# Design review: a nanobody against a Capsella rubella TF-B3 protein

A phenylalanine near the target's C-terminus stands out in this site, ringed by aromatic and aliphatic side chains of the starting nanobody. The target is a TF-B3 domain-containing protein from Capsella rubella, and the binder is a 116-residue VHH. All structures and binding effects here are computed, not measured in a laboratory.

Target sequence: MDAGFDIDGDMIISKTLTRTDVDKHGRMHLPKSQVLSVLTKMKDVTEESLLNGIELEVLDTINNHSYSVILKSRNISKEFVLGTGWSTLKYSLELKEGDNLKLYWDYLNYKFIILNFEYSLIPF

Starting binder: QLQLVESGGGLVQAGGSLRLSCTASGSVAIMGWFRQGPGKEREFVAYIILSLNLTYYADSVKGRFTISRDNAKNTLYLQMNSLKSEDTAVYYCAAIRLGERRKAVWGKGTRVTVSS

Predicted complex (target, then binder):
Amino acid sequence: MDAGFDIDGDMIISKTLTRTDVDKHGRMHLPKSQVLSVLTKMKDVTEESLLNGIELEVLDTINNHSYSVILKSRNISKEFVLGTGWSTLKYSLELKEGDNLKLYWDYLNYKFIILNFEYSLIPF
Amino acid sequence: QLQLVESGGGLVQAGGSLRLSCTASGSVAIMGWFRQGPGKEREFVAYIILSLNLTYYADSVKGRFTISRDNAKNTLYLQMNSLKSEDTAVYYCAAIRLGERRKAVWGKGTRVTVSS
């Protein structure tokens, strides 16, 4: 019997997607407090690296497929977004306005894991 | 087609324990448990991402419920301890096959009743 490895809830970014997150402009705004929590477990993160963008892996275990996305801060407001790579990810997951996306930061393996069992089963 | 068969439901006193089982007839990427209490919507309980052996729990059950598996038997378990009347529900096993996003398979459910 194998009990599995429990997920650290402080490393989850959870976002109910807005219209602007899923429109053609190719970016998704992230909740600031959740991003700040995740950043405490990223190596070599600086204000400069966030302004330039940090390339991160996102793993979809249902399709066994990895995506590359860029995590950036917007200078003036310290807004955080997923920019480059977001469009590929949202199309592959068929994400719509109102969907909840949960990304777990696996700081031991330095990648995000998509946790969205629920969107596949619908809470719809 | 993939089938899920739950077992282990029953009547149990508050503070007691119960173990649910769910056996899958084929390979799956994610397995988990949901529940629906009287007059309530179906809610998430726990799941496991099998390839990563990562478990995720709803806040309401964390610390009391433990999900585990027996890969040789293709079986998922839910060990439920310190049961409360609020845990009374029909418990459903659900699974997603590799590459079949949005094609979740559900079991028929097994009833758990927690008496005070």

Numbering is sequential along each chain, with no antibody scheme. The phenylalanine is target F117, met by binder I30, F34, Y47, A94 and I96. Binder N53 and T55 pair with the target's N-terminal backbone, while binder G99 pairs with the backbone of target I62. Each mutant is built on the incumbent, the best design so far, and compared with it.

## 1. L52->E

The binder bearing L52->E is predicted to stick to the target better than the starting design. Leucine lies against target L59, T61 and I113. Glutamate keeps those contacts and adds a salt bridge to target K111, which plausibly outweighs the nearby like charge of target D106. This mutant becomes the incumbent.

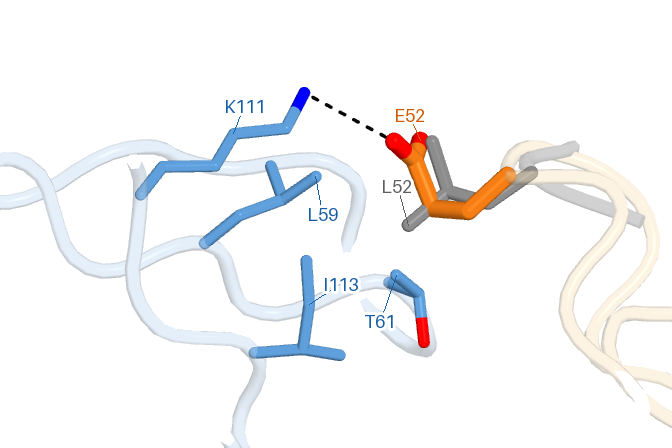
L52->E, with the old side chain gray, the new one orange, and target L59, T61, K111 and I113 blue. Throughout, dashed lines are the polar contacts of just the one model drawn; some don't hold up in repeat predictions, and the text doesn't count them.

## 2. R101->V/K103->H

The binder is changed by R101->V/K103->H, and predicted binding suffers. Arginine forms a salt bridge with target D60, leans on I62 and F117, and hydrogen-bonds to the N116 backbone, whereas the lysine only grazes target E118. Neither replacement holds a lasting contact. Losing the arginine's network is a plausible cause, though the mutations are not separated.

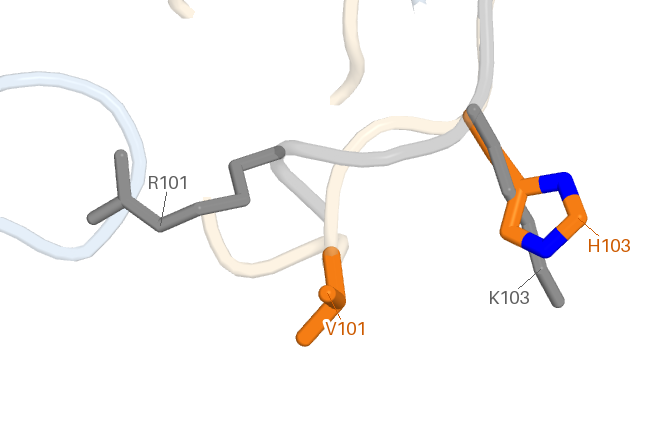
R101->V/K103->H, with the old binder laid onto the new pose and no target residue near enough to draw.

## 3. S51->N

With the incumbent as the baseline, S51->N leaves predicted affinity about level. Serine only brushes target T61, and asparagine finds no stable partner. Next door, binder E52 gains a hydrogen bond to target T61 while losing both its K111 salt bridge and its proximity to D106, changes that may cancel. The incumbent stays.

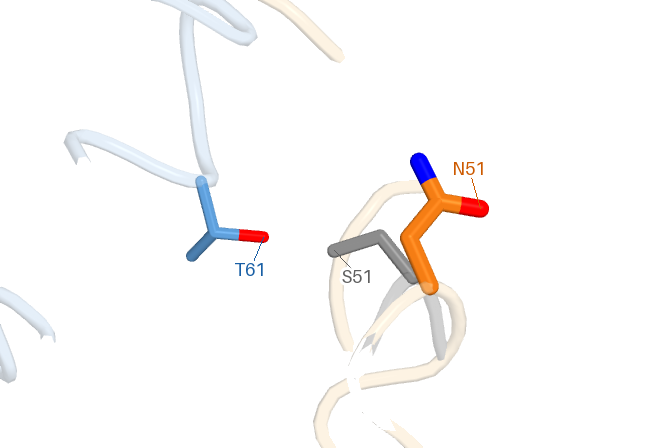
S51->N beside target T61.

## 4. G99->L/R102->T

G99->L/R102->T is unfavorable for modelled binding. Glycine's backbone hydrogen bond to target I62 disappears, and leucine merely skims target E118. Threonine pairs with the backbone of target G9, where arginine had only a faint contact with E118. The pose shifts, taking binder I30 off target F117 and binder L54 off target F5. Either mutation could drive that movement.

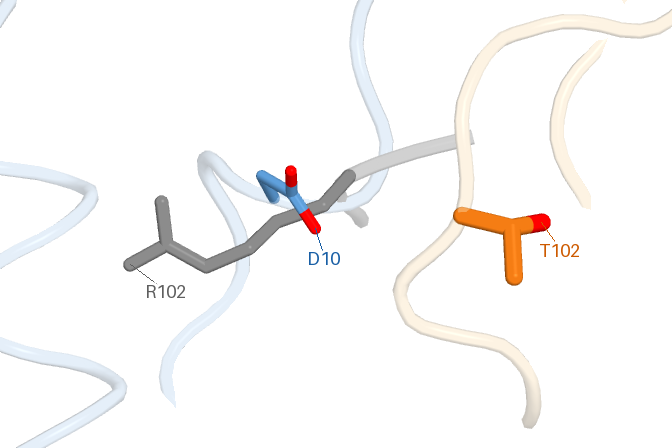
R102->T near target D10, with the old binder laid onto the new pose.

## 5. I96->L/R101->Y

The binder bearing I96->L/R101->Y is expected to hold the target less well than the incumbent. Leucine keeps isoleucine's contacts with target I62 and L121 and adds F117. Tyrosine replaces arginine's salt bridge to target D60 with hydrogen bonds to D60 and N63. Elsewhere, binder F44 leaves target P123 and binder Y47 leaves target I7. These mixed changes do not show which mutation is costly.

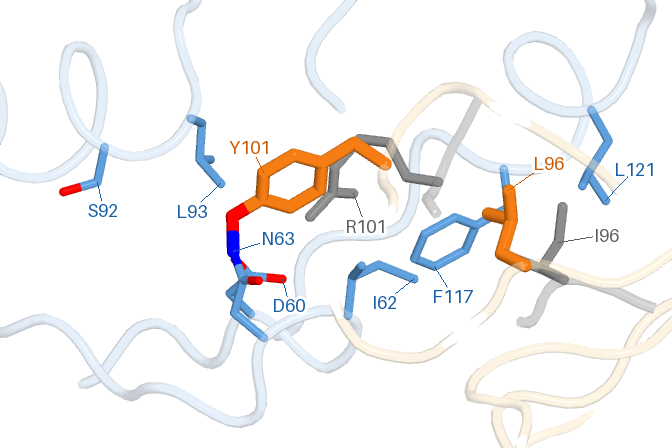
I96->L/R101->Y among target D60, I62, N63, L93, F117 and L121.

## 6. Y56->I/R101->L

The mutations are Y56->I/R101->L, and a severe impairment of predicted binding follows. In the incumbent, Y56 rests against target I7, P123 and F124, and R101 bridges to target D60. The mutant cannot be placed reliably on the target, so its contacts are unknown. Removing an aromatic surface and a polar anchor together may be too much.

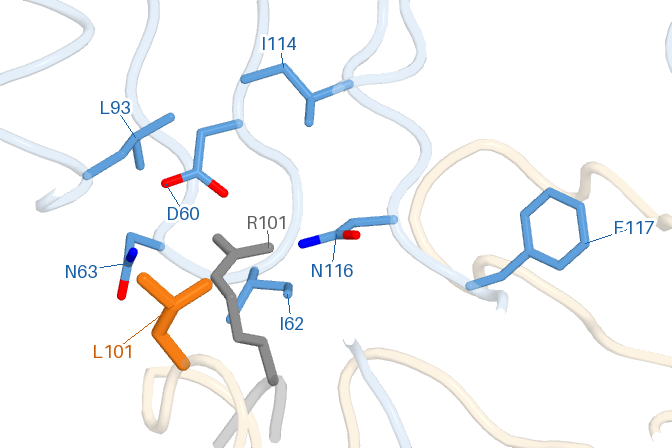
R101->L with target D60, I62, N116 and F117.

## 7. I30->V

Relative to the incumbent, I30->V raises predicted affinity. Isoleucine touches target I62 and F117, while valine, one carbon smaller, keeps only F117. The contacts do not explain the gain, although a smaller branched side chain may fit this cluster more easily. V30 is carried forward with E52.

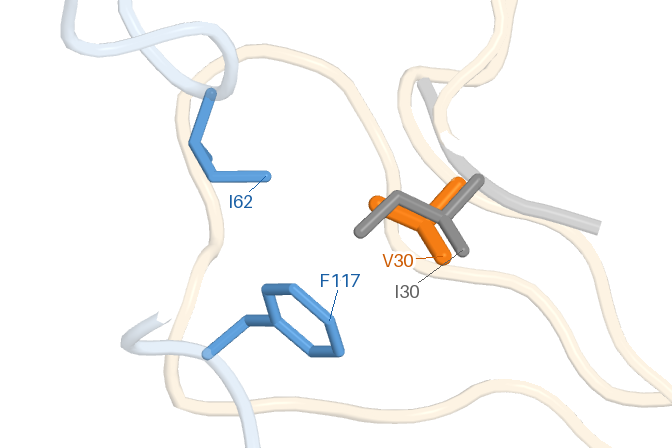
I30->V beside target I62 and F117.

## 8. I96->E

I96->E is strongly unfavorable for computed binding. Isoleucine nestles among target I62, F117 and L121. Glutamate still reaches I62 and L121 and hydrogen-bonds to target S120, but loses F117. Binder R101 also loses its bonds to the target backbone at N116 and E118. The new hydrogen bond probably cannot repay the cost of stripping water from a carboxylate in such nonpolar surroundings.

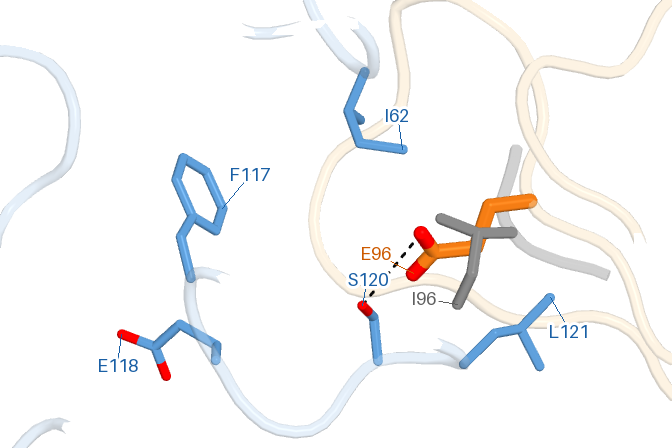
I96->E among target I62, F117, E118, S120 and L121.

## 9. Y47->L/R102->E

The binder bearing Y47->L/R102->E is predicted to stick far worse than the incumbent. Tyrosine spans target I7, F117 and F124, whereas leucine makes only glancing contact with L121, I122 and P123. Arginine's hydrogen bond to the target L93 backbone also goes, leaving glutamate at the edge of target E118. Lost aromatic packing and the charge reversal could both contribute.

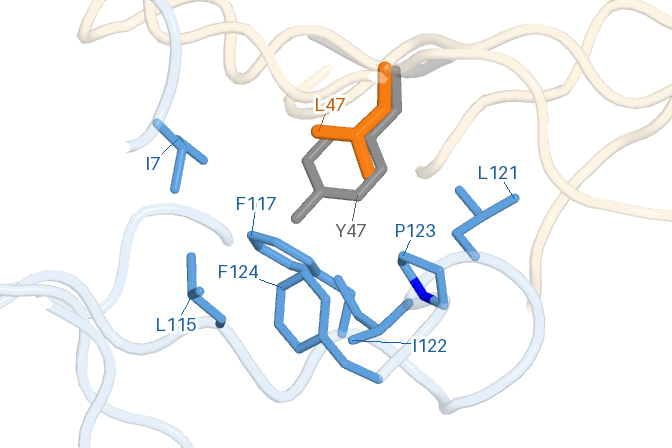
Y47->L with target I7, F117 and L121 through F124.

## 10. E52->Y

The binder is changed by E52->Y, and modelled binding falls sharply. Tyrosine hydrogen-bonds to target D106 and N109 and stays against I113, but gives up L59, T61 and the K111 salt bridge. Since glutamate also outperforms leucine here, the position seems to prefer an acid that can reach the lysine, and the ring's bulk may add a penalty.

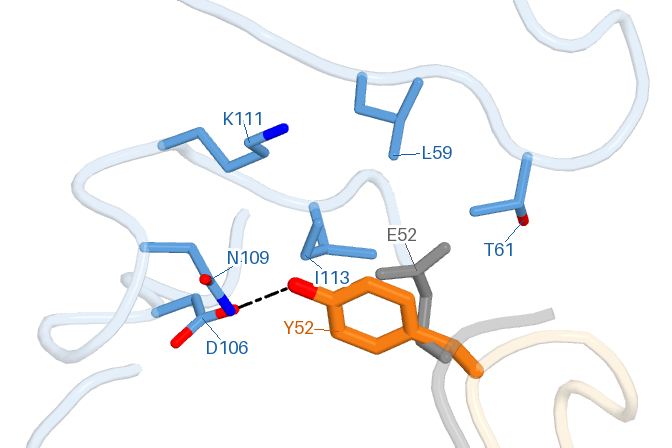
E52->Y among target L59, T61, D106, N109, K111 and I113.

## 11. L98->P

Against the incumbent, L98->P keeps predicted affinity near baseline. Leucine lightly touches target T61 and I62, and proline just reaches I62. The side chain appears to contribute little, and the loop seems to tolerate proline's constraint. The mutation is not kept.

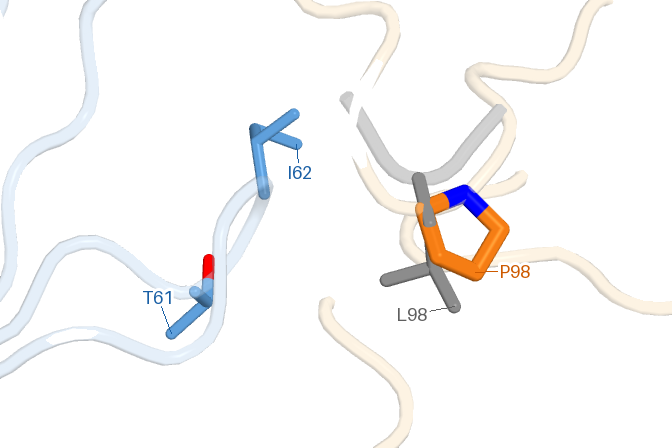
L98->P beside target T61 and I62.

## 12. V28->T/R101->Y

V28->T/R101->Y is favorable for predicted binding. Binder position 28 has no persistent target contact before or after. Tyrosine trades arginine's salt bridge to target D60 for a hydrogen bond, retains I62 and F117, and adds packing against D60, N63 and L93. Its backbone bonds to target S120, while arginine's bonds to N116 and E118 go. Binder Y47 also gains a hydrogen bond to target E118.

A ring with a polar tip plausibly suits this mixed surface, but neither mutation is tested alone, so the credit belongs to the pair. Both join the incumbent.

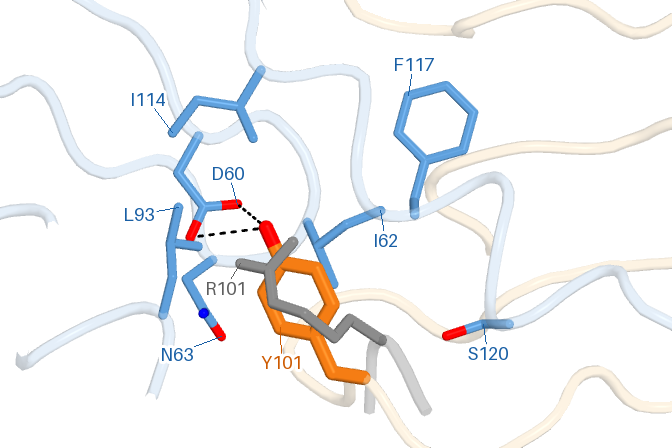
R101->Y among target D60, I62, N63, L93, F117 and S120.

## 13. L50->V/S51->L

The binder bearing L50->V/S51->L is expected to grip far more weakly than the incumbent. Position 50 has no settled contact in either form. At 51, serine's slight touch on target T61 gives way to leucine against target N64. Binder Y47 loses target E118 and binder R42 loses target P123, suggesting that changes in this loop can disturb distant contacts.

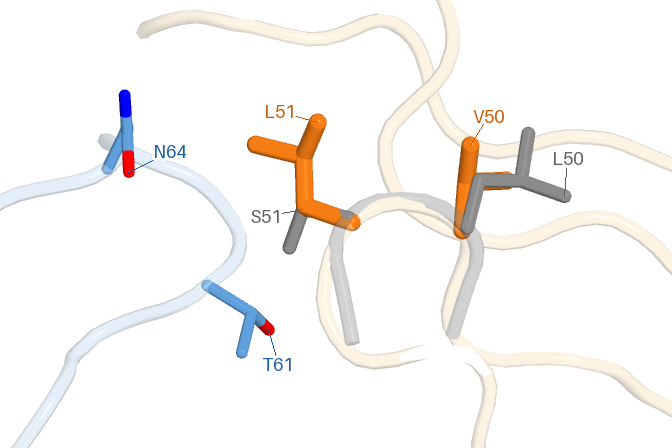
L50->V/S51->L near target T61 and N64.

## 14. E100->S

The mutation is E100->S, and a large loss of predicted binding follows. Both side chains only skirt target I62 and N63, so direct contacts do not explain it. Binder Y101 loses its packing against target D60 and binder Y47 loses target E118, which hints that glutamate helps to shape the loop.

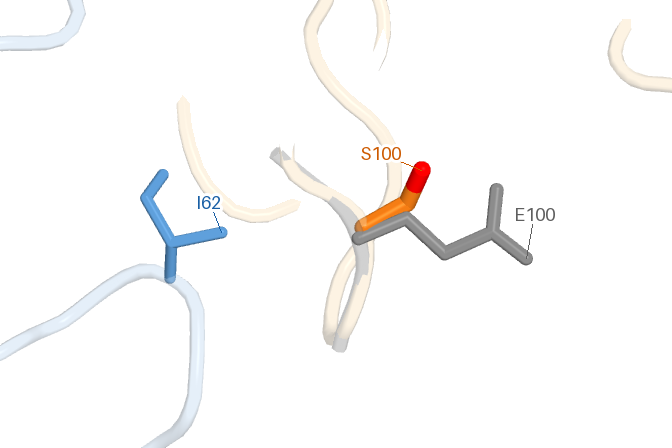
E100->S beside target I62.

## 15. L54->N/Y101->N

With the incumbent as the baseline, L54->N/Y101->N greatly lowers computed affinity. Leucine sits among target F5, I7 and Y104, and tyrosine covers the patch around target I62. No dependable pose emerges for the mutant. Small polar amides probably cannot replace these nonpolar surfaces, though each mutation's share is unknown.

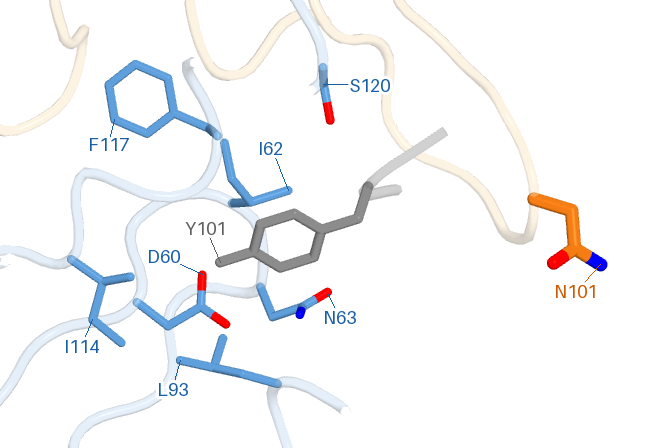
Y101->N laid onto the earlier design's pose, with target D60, I62, N63, L93 and F117.

## 16. Y56->L/R97->K

Y56->L/R97->K is highly unfavorable for modelled binding. Leucine meets target I7 as tyrosine does, and lysine, like arginine, hardly reaches target I62, so the local contacts offer no explanation. Farther off, binder I96 and Y101 lose their hold on target S120. A new salt bridge from binder R102 to target D99 apparently does not compensate.

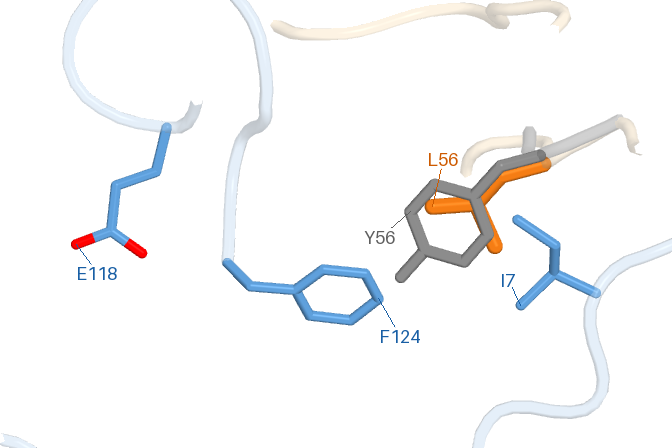
Y56->L with target I7, E118 and F124.

## 17. G99->D

The binder bearing G99->D is predicted to stick much less well than the incumbent. The backbone hydrogen bond to target I62 vanishes, aspartate finds no lasting partner, and the pose moves. The mutant containing G99->L also loses that bond and shifts, suggesting that this close backbone approach needs glycine's small size or flexibility.

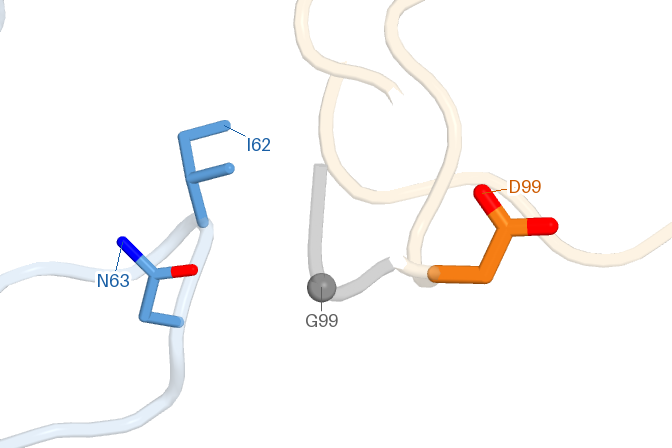
G99->D near target I62 and N63.

## 18. I96->L

The binder is changed by I96->L alone, and predicted binding is greatly impaired. Leucine keeps target I62, F117 and L121 but loses S120. Binder I49 comes off target F117, and binder Y47 loses target I7 and its hydrogen bond to E118. With both leucine and glutamate faring badly, isoleucine's shape seems to matter along with its hydrophobicity. This also makes I96->L the likelier liability in mutant 5, although the background differs.

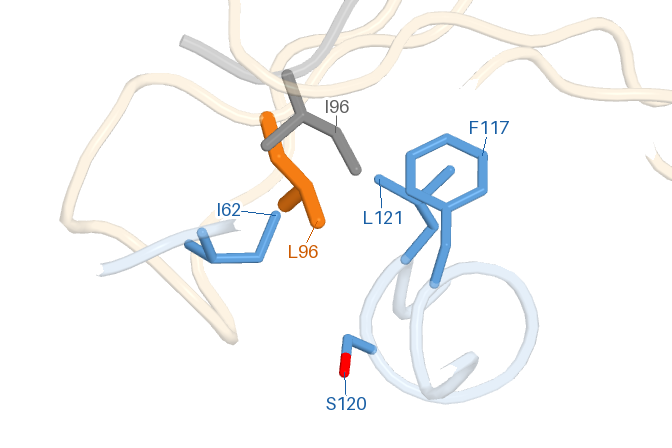
I96->L among target I62, F117, S120 and L121.

## The resulting design

The best design is mutant 12, which carries V28->T/I30->V/L52->E/R101->Y. It is predicted to bind far better than the start, and its interface is modelled with confidence.

Final binder: QLQLVESGGGLVQAGGSLRLSCTASGSTAVMGWFRQGPGKEREFVAYIILSENLTYYADSVKGRFTISRDNAKNTLYLQMNSLKSEDTAVYYCAAIRLGEYRKAVWGKGTRVTVSS

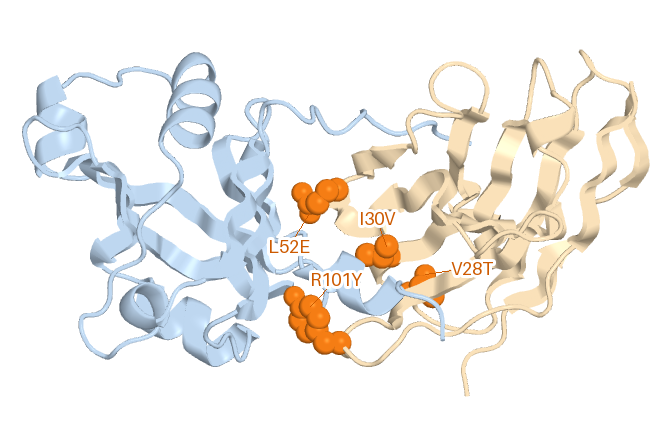
The final complex, with the target pale blue, the binder pale orange and side chains that differ from the start as orange spheres.

## What this target wants

The predictions favor a closely fitted nonpolar cluster around target I62, F117 and L121, with isoleucine at binder 96 and valine at 30, supported by F34, Y47 and I49. Alongside it, they favor glycine at binder 99 for backbone pairing with target I62, and glutamate at 100 despite its slight contact. Tyrosine at binder 101, favored together with T28, offers a hydrogen bond to target D60 and a ring for the surrounding surface.

At the target's N-terminus, the favored designs keep the backbone pairing of binder N53 and T55, with hydrophobic L54 and aromatic Y56 against target I7. The evidence for those two side chains, and for Y47, comes only from double mutants. Binder 52 does best as a glutamate facing target K111.

The predictions argue against a negative charge or altered branching at binder 96, a side chain at 99, and a bulky ring at 52. Every mutant with valine, leucine or asparagine at 101, or without the ring at 47 or 56, also loses predicted affinity. S51->N and L98->P are tolerated, but the cost of E100->S and L50->V/S51->L warns against assuming that a residue with little target contact is free to change.